# Designing a minibinder against a Brevundimonas LprI-like domain

A tryptophan lies among acidic side chains on the helical face of our target, the lysozyme inhibitor LprI-like N-terminal domain-containing protein from Brevundimonas. What should an 88-residue minibinder offer such a surface?

Target sequence: MIALFAATALSFAQADPEIQAQMTPVYLQCMAAAGRVPERRLACMTAETERQDHRLNVVYRRMRTAASPEDRIELRDMERAWIQMRDSYCAADRARAGAGSRAAVAFADCYLAETIERRVWLEHRGN

Starting binder: MSYLSEKFRKKRFAKRIKSMAEIYQKLLSSGDVEEAEEYYEKHSGNPAKNYSAEFGIPRKKAIKLIKKKFSKPLGWLDKEKLEEVYKK

Co-folded model of the target and the binder:
Amino acid sequence: MIALFAATALSFAQADPEIQAQMTPVYLQCMAAAGRVPERRLACMTAETERQDHRLNVVYRRMRTAASPEDRIELRDMERAWIQMRDSYCAADRARAGAGSRAAVAFADCYLAETIERRVWLEHRGN
Amino acid sequence: MSYLSEKFRKKRFAKRIKSMAEIYQKLLSSGDVEEAEEYYEKHSGNPAKNYSAEFGIPRKKAIKLIKKKFSKPLGWLDKEKLEEVYKK
């Protein structure tokens, strides 16, 4: 009998604090201006993903340039596996959210968080 | 400079596996066993590769961990039905 309406409230639970700390001021301002309008939030997320993906590609290419031929192959295989897991996981998040703008936002939020985590991990894994 | 702790990354990895496992277990609970097995085959291998590479454990151990998480009951899902499927 207890209806677990928390799913809707929990769907907007704050991003993990460590991920949120990695977001740019531009993104934070964009989201504040977007309020609760899904299409505007989606645009903010897409733009931030492009910024974070750019940084990710910079660090990835630097790692490839520095790597031996054997390590280059392993690095490529590892990154491909990450991309496929990201896509599988974020597709699962989209499916749980249903359809329409809620599903699009769920996917974009997942995709952005995954991109940030991967970028940070690559930037600092040798430290 | 900021970085992400291993504890945090493991917690997020568990969340990823839980999300995919929920789809797998929904397919099993609806009787779509062949589709559930196809979903598992398609979506469990890359998480095992990532877990192994990111956390430095042997690939076989990562595969075993992922299989266990996919088979673990989520909430009130029927554990016995899941075990029945895996015996085959």

All structures and binding changes here come from computer prediction, with nothing measured at the bench. Swaps are always in the binder, and the residues they touch are the target's. Each variant is built on, and compared with, the best design so far.

## The first helix and the acidic patch

What does F8Y+E54D do, when the binder's F8 rests on the target's D16, E18 and I19, and E54 lies against W121 near the like-charged E117? It is predicted to be deleterious. D54 hydrogen-bonds to W121, but Y8 trades E18 for E117, and the binder's R12 loses its salt bridge to D16, which may outweigh the gain.

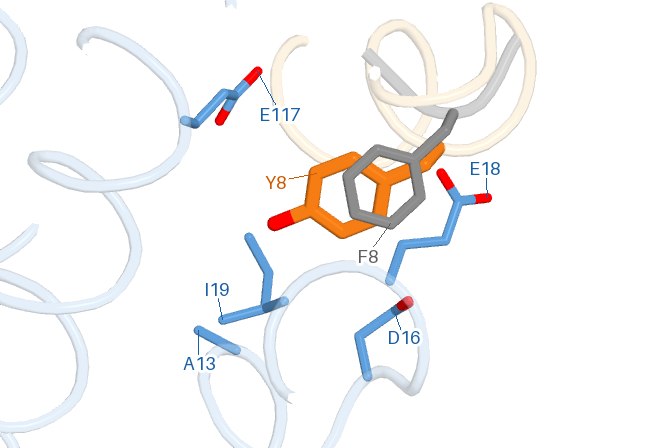
F8Y beside the target's D16, E18, I19 and E117, with the old side chain gray, the new one orange and target residues blue. Only one of the repeated predictions is pictured each time, with dashes for its possible hydrogen bonds; a bond that most other predictions lack is treated as absent in the text.

How about R12K+N50Y? R12 pairs with D16, E114 and E117 and touches I19, while N50 hydrogen-bonds to the backbone of A81 and contacts W82 and M85. This variant is a poorer predicted binder. K12 gives up D16 and I19, and Y50 leaves A81 and W82, lying against Q84 and M85. Either change could be responsible.

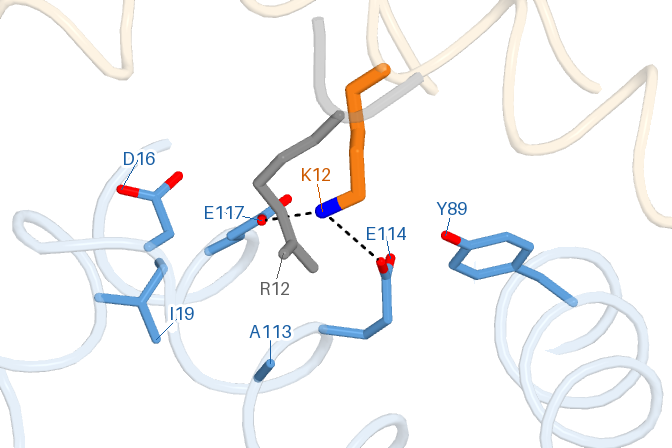
R12K with the target's D16, I19, E114 and E117.

What follows from Y3F+F8M, which changes the ring against H124 and the ring over D16, E18 and I19? It is expected to reduce affinity sharply. No reliable binding arrangement emerges, so there are no contacts to explain why.

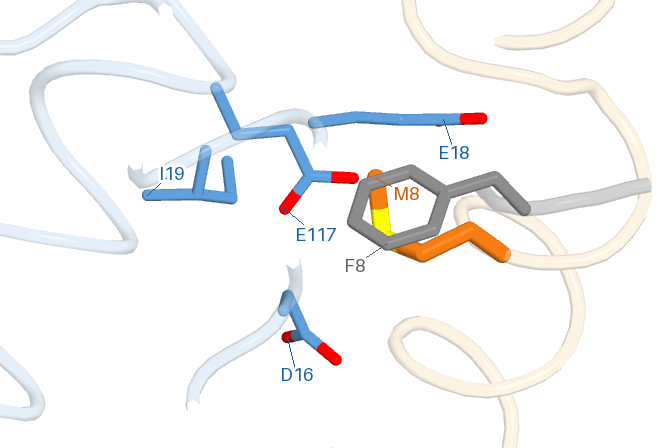
F8M near the target's D16, E18, I19 and E117.

And L4I+R12K, altering the leucine on E18, E117 and V120 along with the arginine among the acids? The pair is predicted to be damaging. I4 keeps leucine's partners, whereas K12 touches Y89 but again loses D16 and I19. Arginine's broad guanidinium group probably spans these acids better than lysine's single amine.

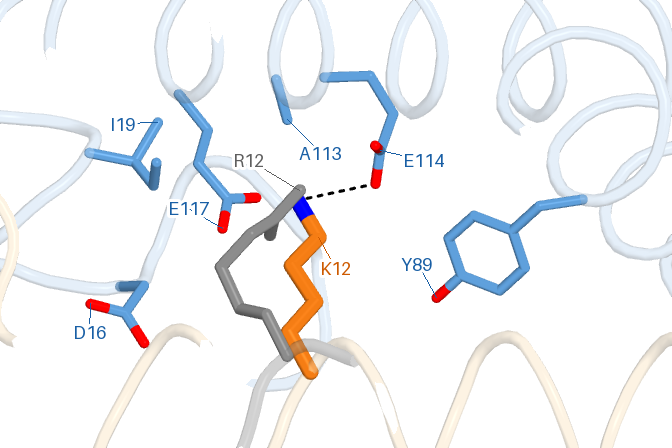
R12K amid the target's D16, I19, Y89, E114 and E117.

Where does R16W+N46R lead? R16 lies along M85 and Y89 and pairs with E114 and E117; N46 hydrogen-bonds to Q84. The change is predicted to be severely deleterious, leaving the binder's placement uncertain. Tryptophan cannot form salt bridges, a plausible cause, though N46R may contribute.

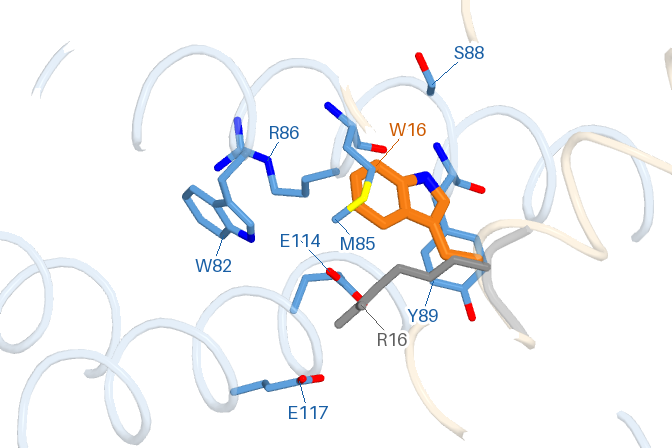
R16W, overlaid on the earlier pose, near the target's M85, Y89, E114 and E117.

What of F8T+A53E, replacing the ring on D16, E18 and I19 and the alanine against M78? It is expected to enhance affinity and becomes the best design so far. T8 hydrogen-bonds to E18, E53 stays on M78, and the binder's K11 gains a salt bridge to D16. A small hydroxyl side chain may suit this acidic edge, although the swaps' effects cannot be separated.

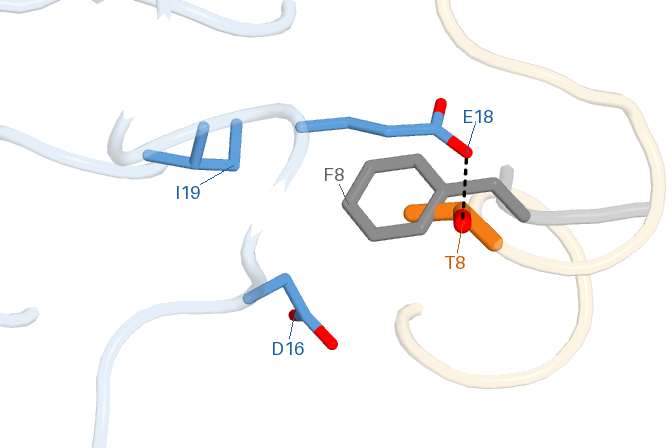
F8T beside the target's D16, E18 and I19.

How does S5A+R12M+E22Q fare, given that S5 hydrogen-bonds to E18, R12 engages the acidic patch and E22 pairs with R96? It is a far poorer predicted binder, with no dependable model of the complex. Each swap removes a hydroxyl or charge used at the interface, so the losses may add up.

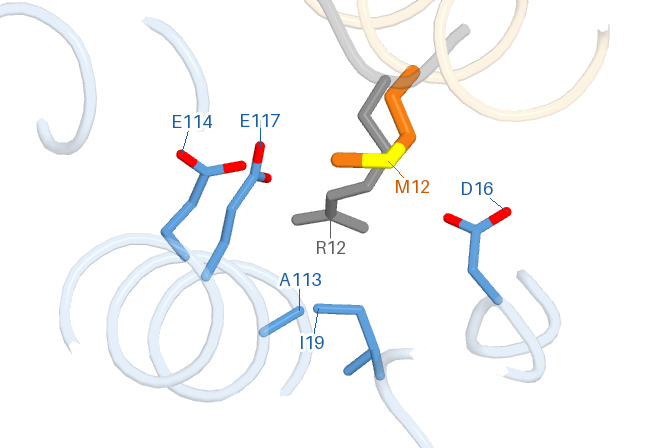
R12M, superimposed on the earlier pose, with the target's D16, I19, E114 and E117.

## The N-terminal loop and the helical contacts

What happens with Y3I+M20E, where Y3 now touches W121 and H124, and M20 lies on S88 and Y89? The variant is predicted to be highly damaging. I3 retains both partners, but E20 only grazes M85, S88 and Y89, and several contacts from the binder's second helix disappear. A carboxylate is probably a poor substitute for methionine against Y89's ring.

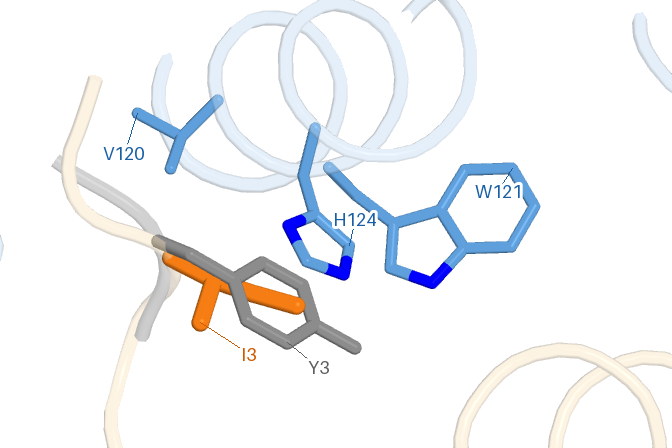
Y3I next to the target's V120, W121 and H124.

And Y3H+H43N+P47I? Alongside that same tyrosine, it changes H43, which hydrogen-bonds to S88, and P47, which rests on M85. This combination is predicted to be beneficial and is carried forward. H3 hydrogen-bonds to H124, N43 preserves the bond to S88, and I47 just brushes M85. The new hydrogen bond may help, as might removing a helical proline.

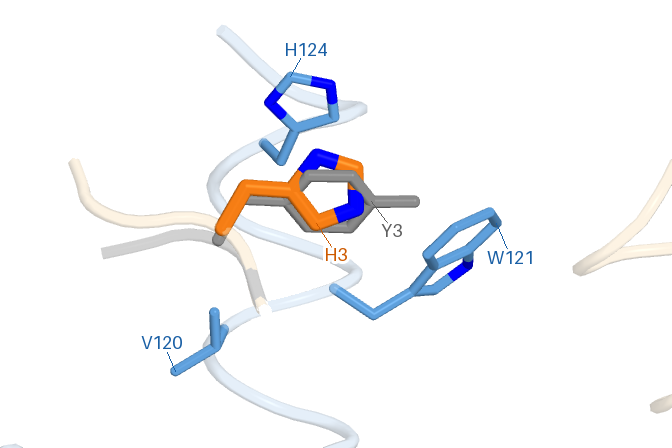
Y3H facing the target's V120, W121 and H124.

What comes of L4W+N43Q, with L4 now against E18, I19 and E117, and N43 bonded to S88? It is expected to reduce affinity greatly. W4 reaches further, to I116, V120 and W121, yet Q43 loses the hydrogen bond, and both binder arginines at the acidic patch shed some packing. The bulky ring may unsettle its neighbors.

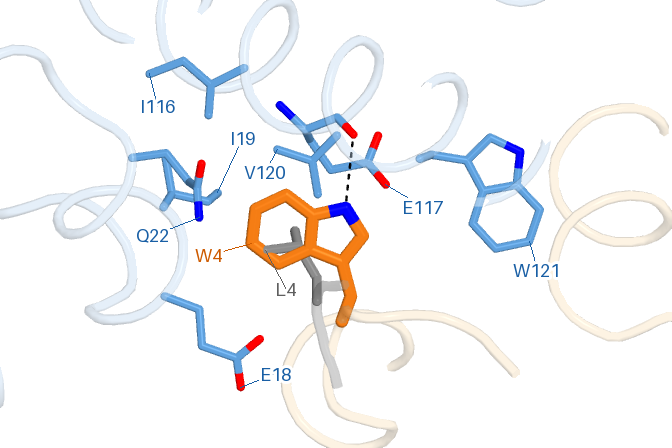
L4W among the target's E18, I19, I116, E117, V120 and W121.

How would L4Q+S19D behave, changing that leucine and the serine that touches Y89 and hydrogen-bonds to R96? The result is a much poorer predicted binder. D19 pairs with R96 but sits near the like-charged D93. Q4 scarcely meets E18, and the binder's S5, T8 and K11 lose polar links to E18 or D16, suggesting that leucine steadies this end.

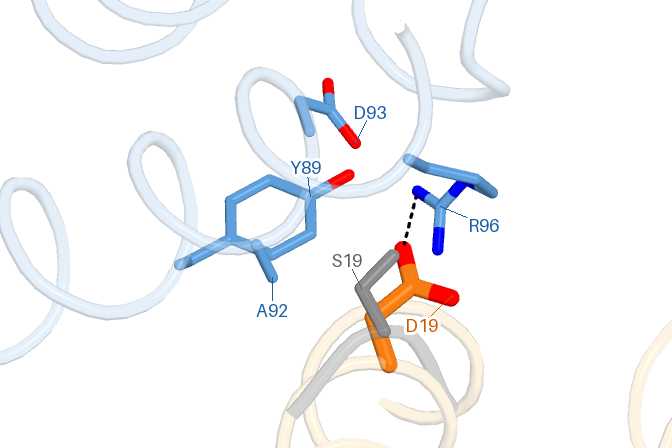
S19D with the target's Y89, A92, D93 and R96.

What about S2R+R9K, when S2 hydrogen-bonds to the target's Q22 and R9 leans on W121? It is predicted to be neutral, so the best design so far stays. R2 bonds to H124 through the backbone, and K9 makes only glancing contact with E117 and W121. These positions seem comparatively permissive.

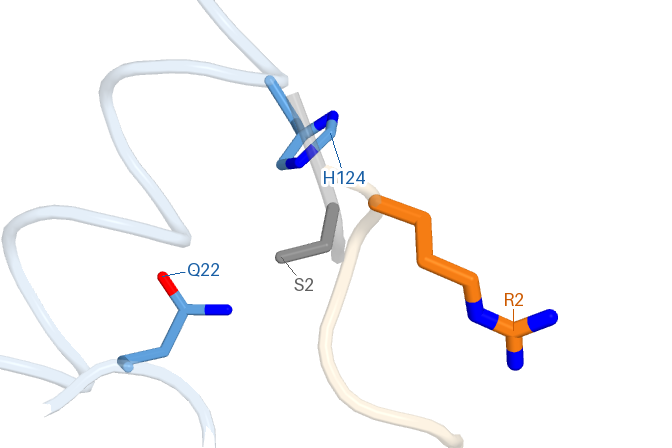
S2R near the target's Q22 and H124.

Next, what does L4K+E22K do to a design whose L4 lies on E18, I19 and E117 and whose E22 pairs with R96? It is predicted to be strongly deleterious, and the binder finds no convincing position. Losing leucine's packing and setting a positive charge near R96 are both possible causes.

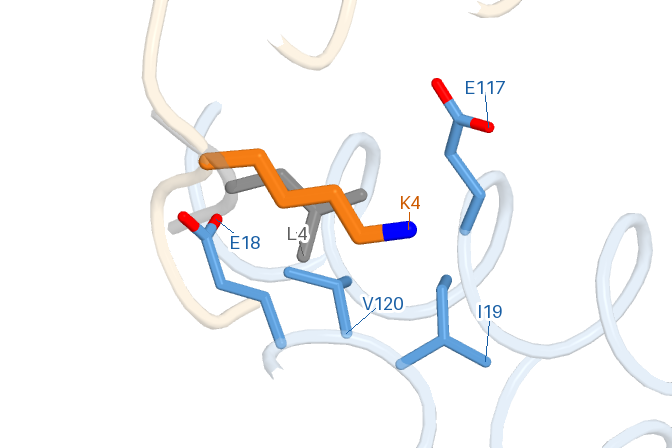
L4K, placed on the earlier pose, beside the target's E18, I19, E117 and V120.

## The second helix and the neighboring contacts

How do we judge K15R+E53D+E54K? K15 touches Y89; E53 now contacts M78 and W121 and pairs with R118; E54 lies on W121 near E117. The variant is expected to reduce affinity substantially. R15 and K54 form salt bridges to D16 and E117, but the shorter D53 loses R118, and both 53 and 54 leave W121. The new charge pairs apparently cannot compensate.

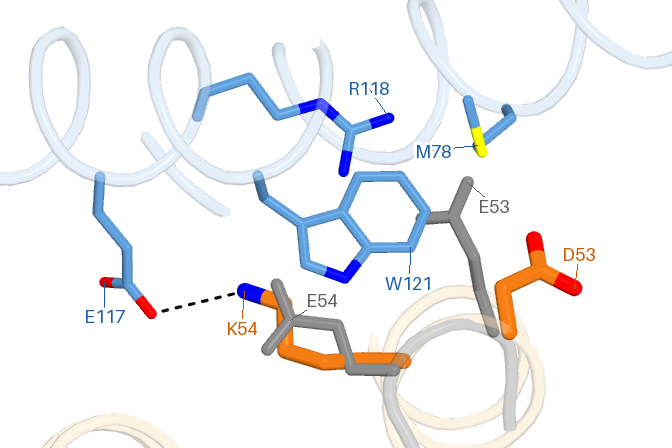
E53D and E54K with the target's M78, E117, R118 and W121.

What should we expect from S5P+N43R+K49E, where S5 bonds to E18 through backbone and side chain, N43 bonds to S88, and K49 rests on M78 and A81? It is predicted to be very damaging, with no trustworthy arrangement of the partners. Proline lacks both serine's hydroxyl and its backbone NH, though any of the swaps could be to blame.

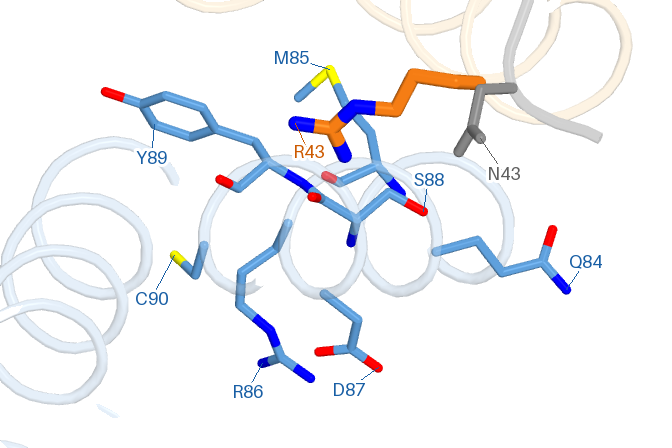
N43R, overlaid on the earlier pose, near the target's Q84, M85, S88 and Y89.

And R12H+M20Y+I47N, changing the arginine at the acidic patch, the methionine on S88 and Y89, and the isoleucine skimming M85? This is a far poorer predicted binder whose docking remains unresolved. Short and mostly uncharged, histidine is unlikely to replace arginine's salt bridges, but its effect is not isolated.

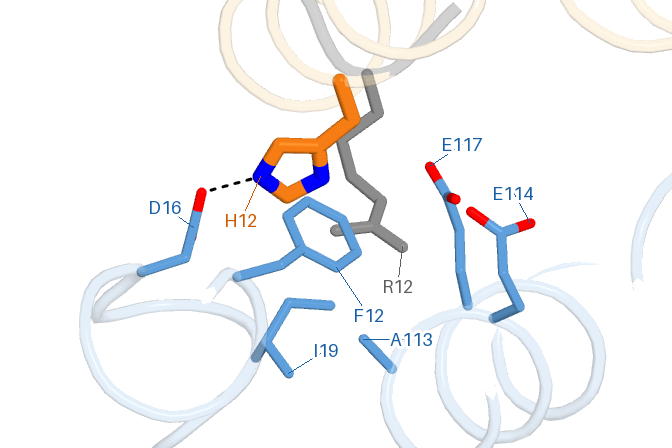
R12H with the target's D16, I19, E114 and E117.

Where does L4H+E53L take us, with L4 on E18, I19 and E117, and E53 on M78, W121 and R118? It is expected to reduce affinity drastically, and no credible complex is modelled. Leucine at 53 cannot pair with R118, and histidine at 4 may pack less well.

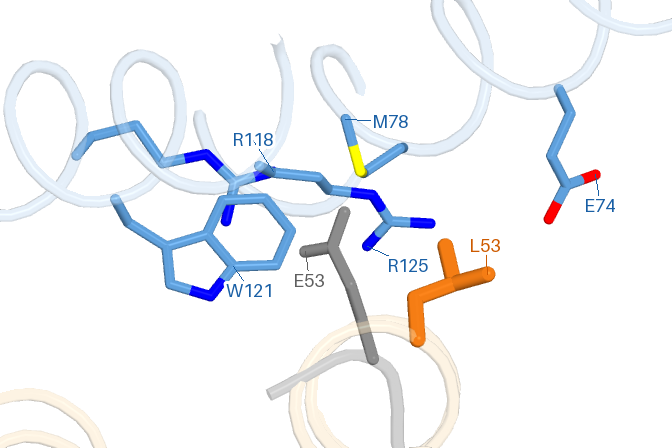
E53L beside the target's M78, R118 and W121.

What does N50V+S71L bring? N50 hydrogen-bonds to A81's backbone and touches W82 and M85, while S71 has no consistent target contact. The pair is predicted to be advantageous and is kept. V50 forgoes the hydrogen bond but stays on W82 and M85, and the binder's K42 reaches Q84. A compact nonpolar group plausibly suits this spot, although L71, still without a steady contact, could act through the fold.

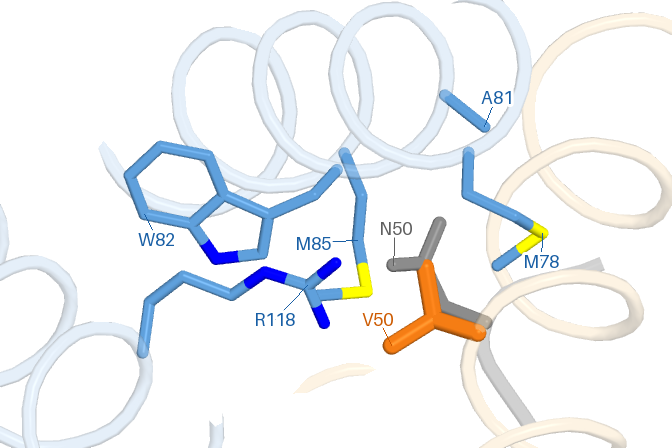
N50V with the target's A81, W82 and M85.

## The interface as a whole

That variant is the best overall. It carries Y3H+F8T+H43N+P47I+N50V+A53E+S71L and is a far better predicted binder than the starting design, with a confidently modelled interface.

Final binder: MSHLSEKTRKKRFAKRIKSMAEIYQKLLSSGDVEEAEEYYEKNSGNIAKVYSEEFGIPRKKAIKLIKKKFLKPLGWLDKEKLEEVYKK

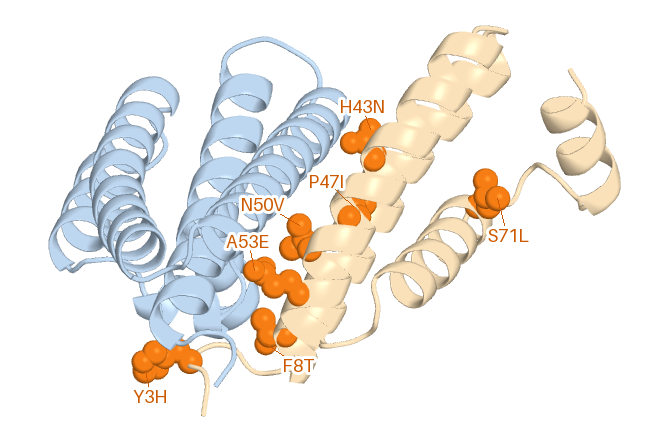
The final complex, with the target pale blue, the binder pale orange and side chains that differ from the start shown as orange spheres.

So what does this target want? Since the swaps came in groups, each preference is an inference. The predictions favor arginines at binder positions 12 and 16 against the target's E114 and E117, with R12 also reaching D16. They favor leucine at 4, small hydroxyl side chains at 5 and 8 for E18, and histidine at 3 for H124.

Along the target's helices, they favor methionine at 20 against Y89, compact nonpolar groups at 47 and 50 against M85, and asparagine at 43 for S88. Glutamates at 22 and 53 pair with the target's R96 and R118, and the latter also contacts W121.

The predictions argue against replacing the binder's L4 or R12, even conservatively, putting acids at 19 or 20, using large rings at 8 or 50, or trading existing contacts with W121 and R118 for new salt bridges elsewhere.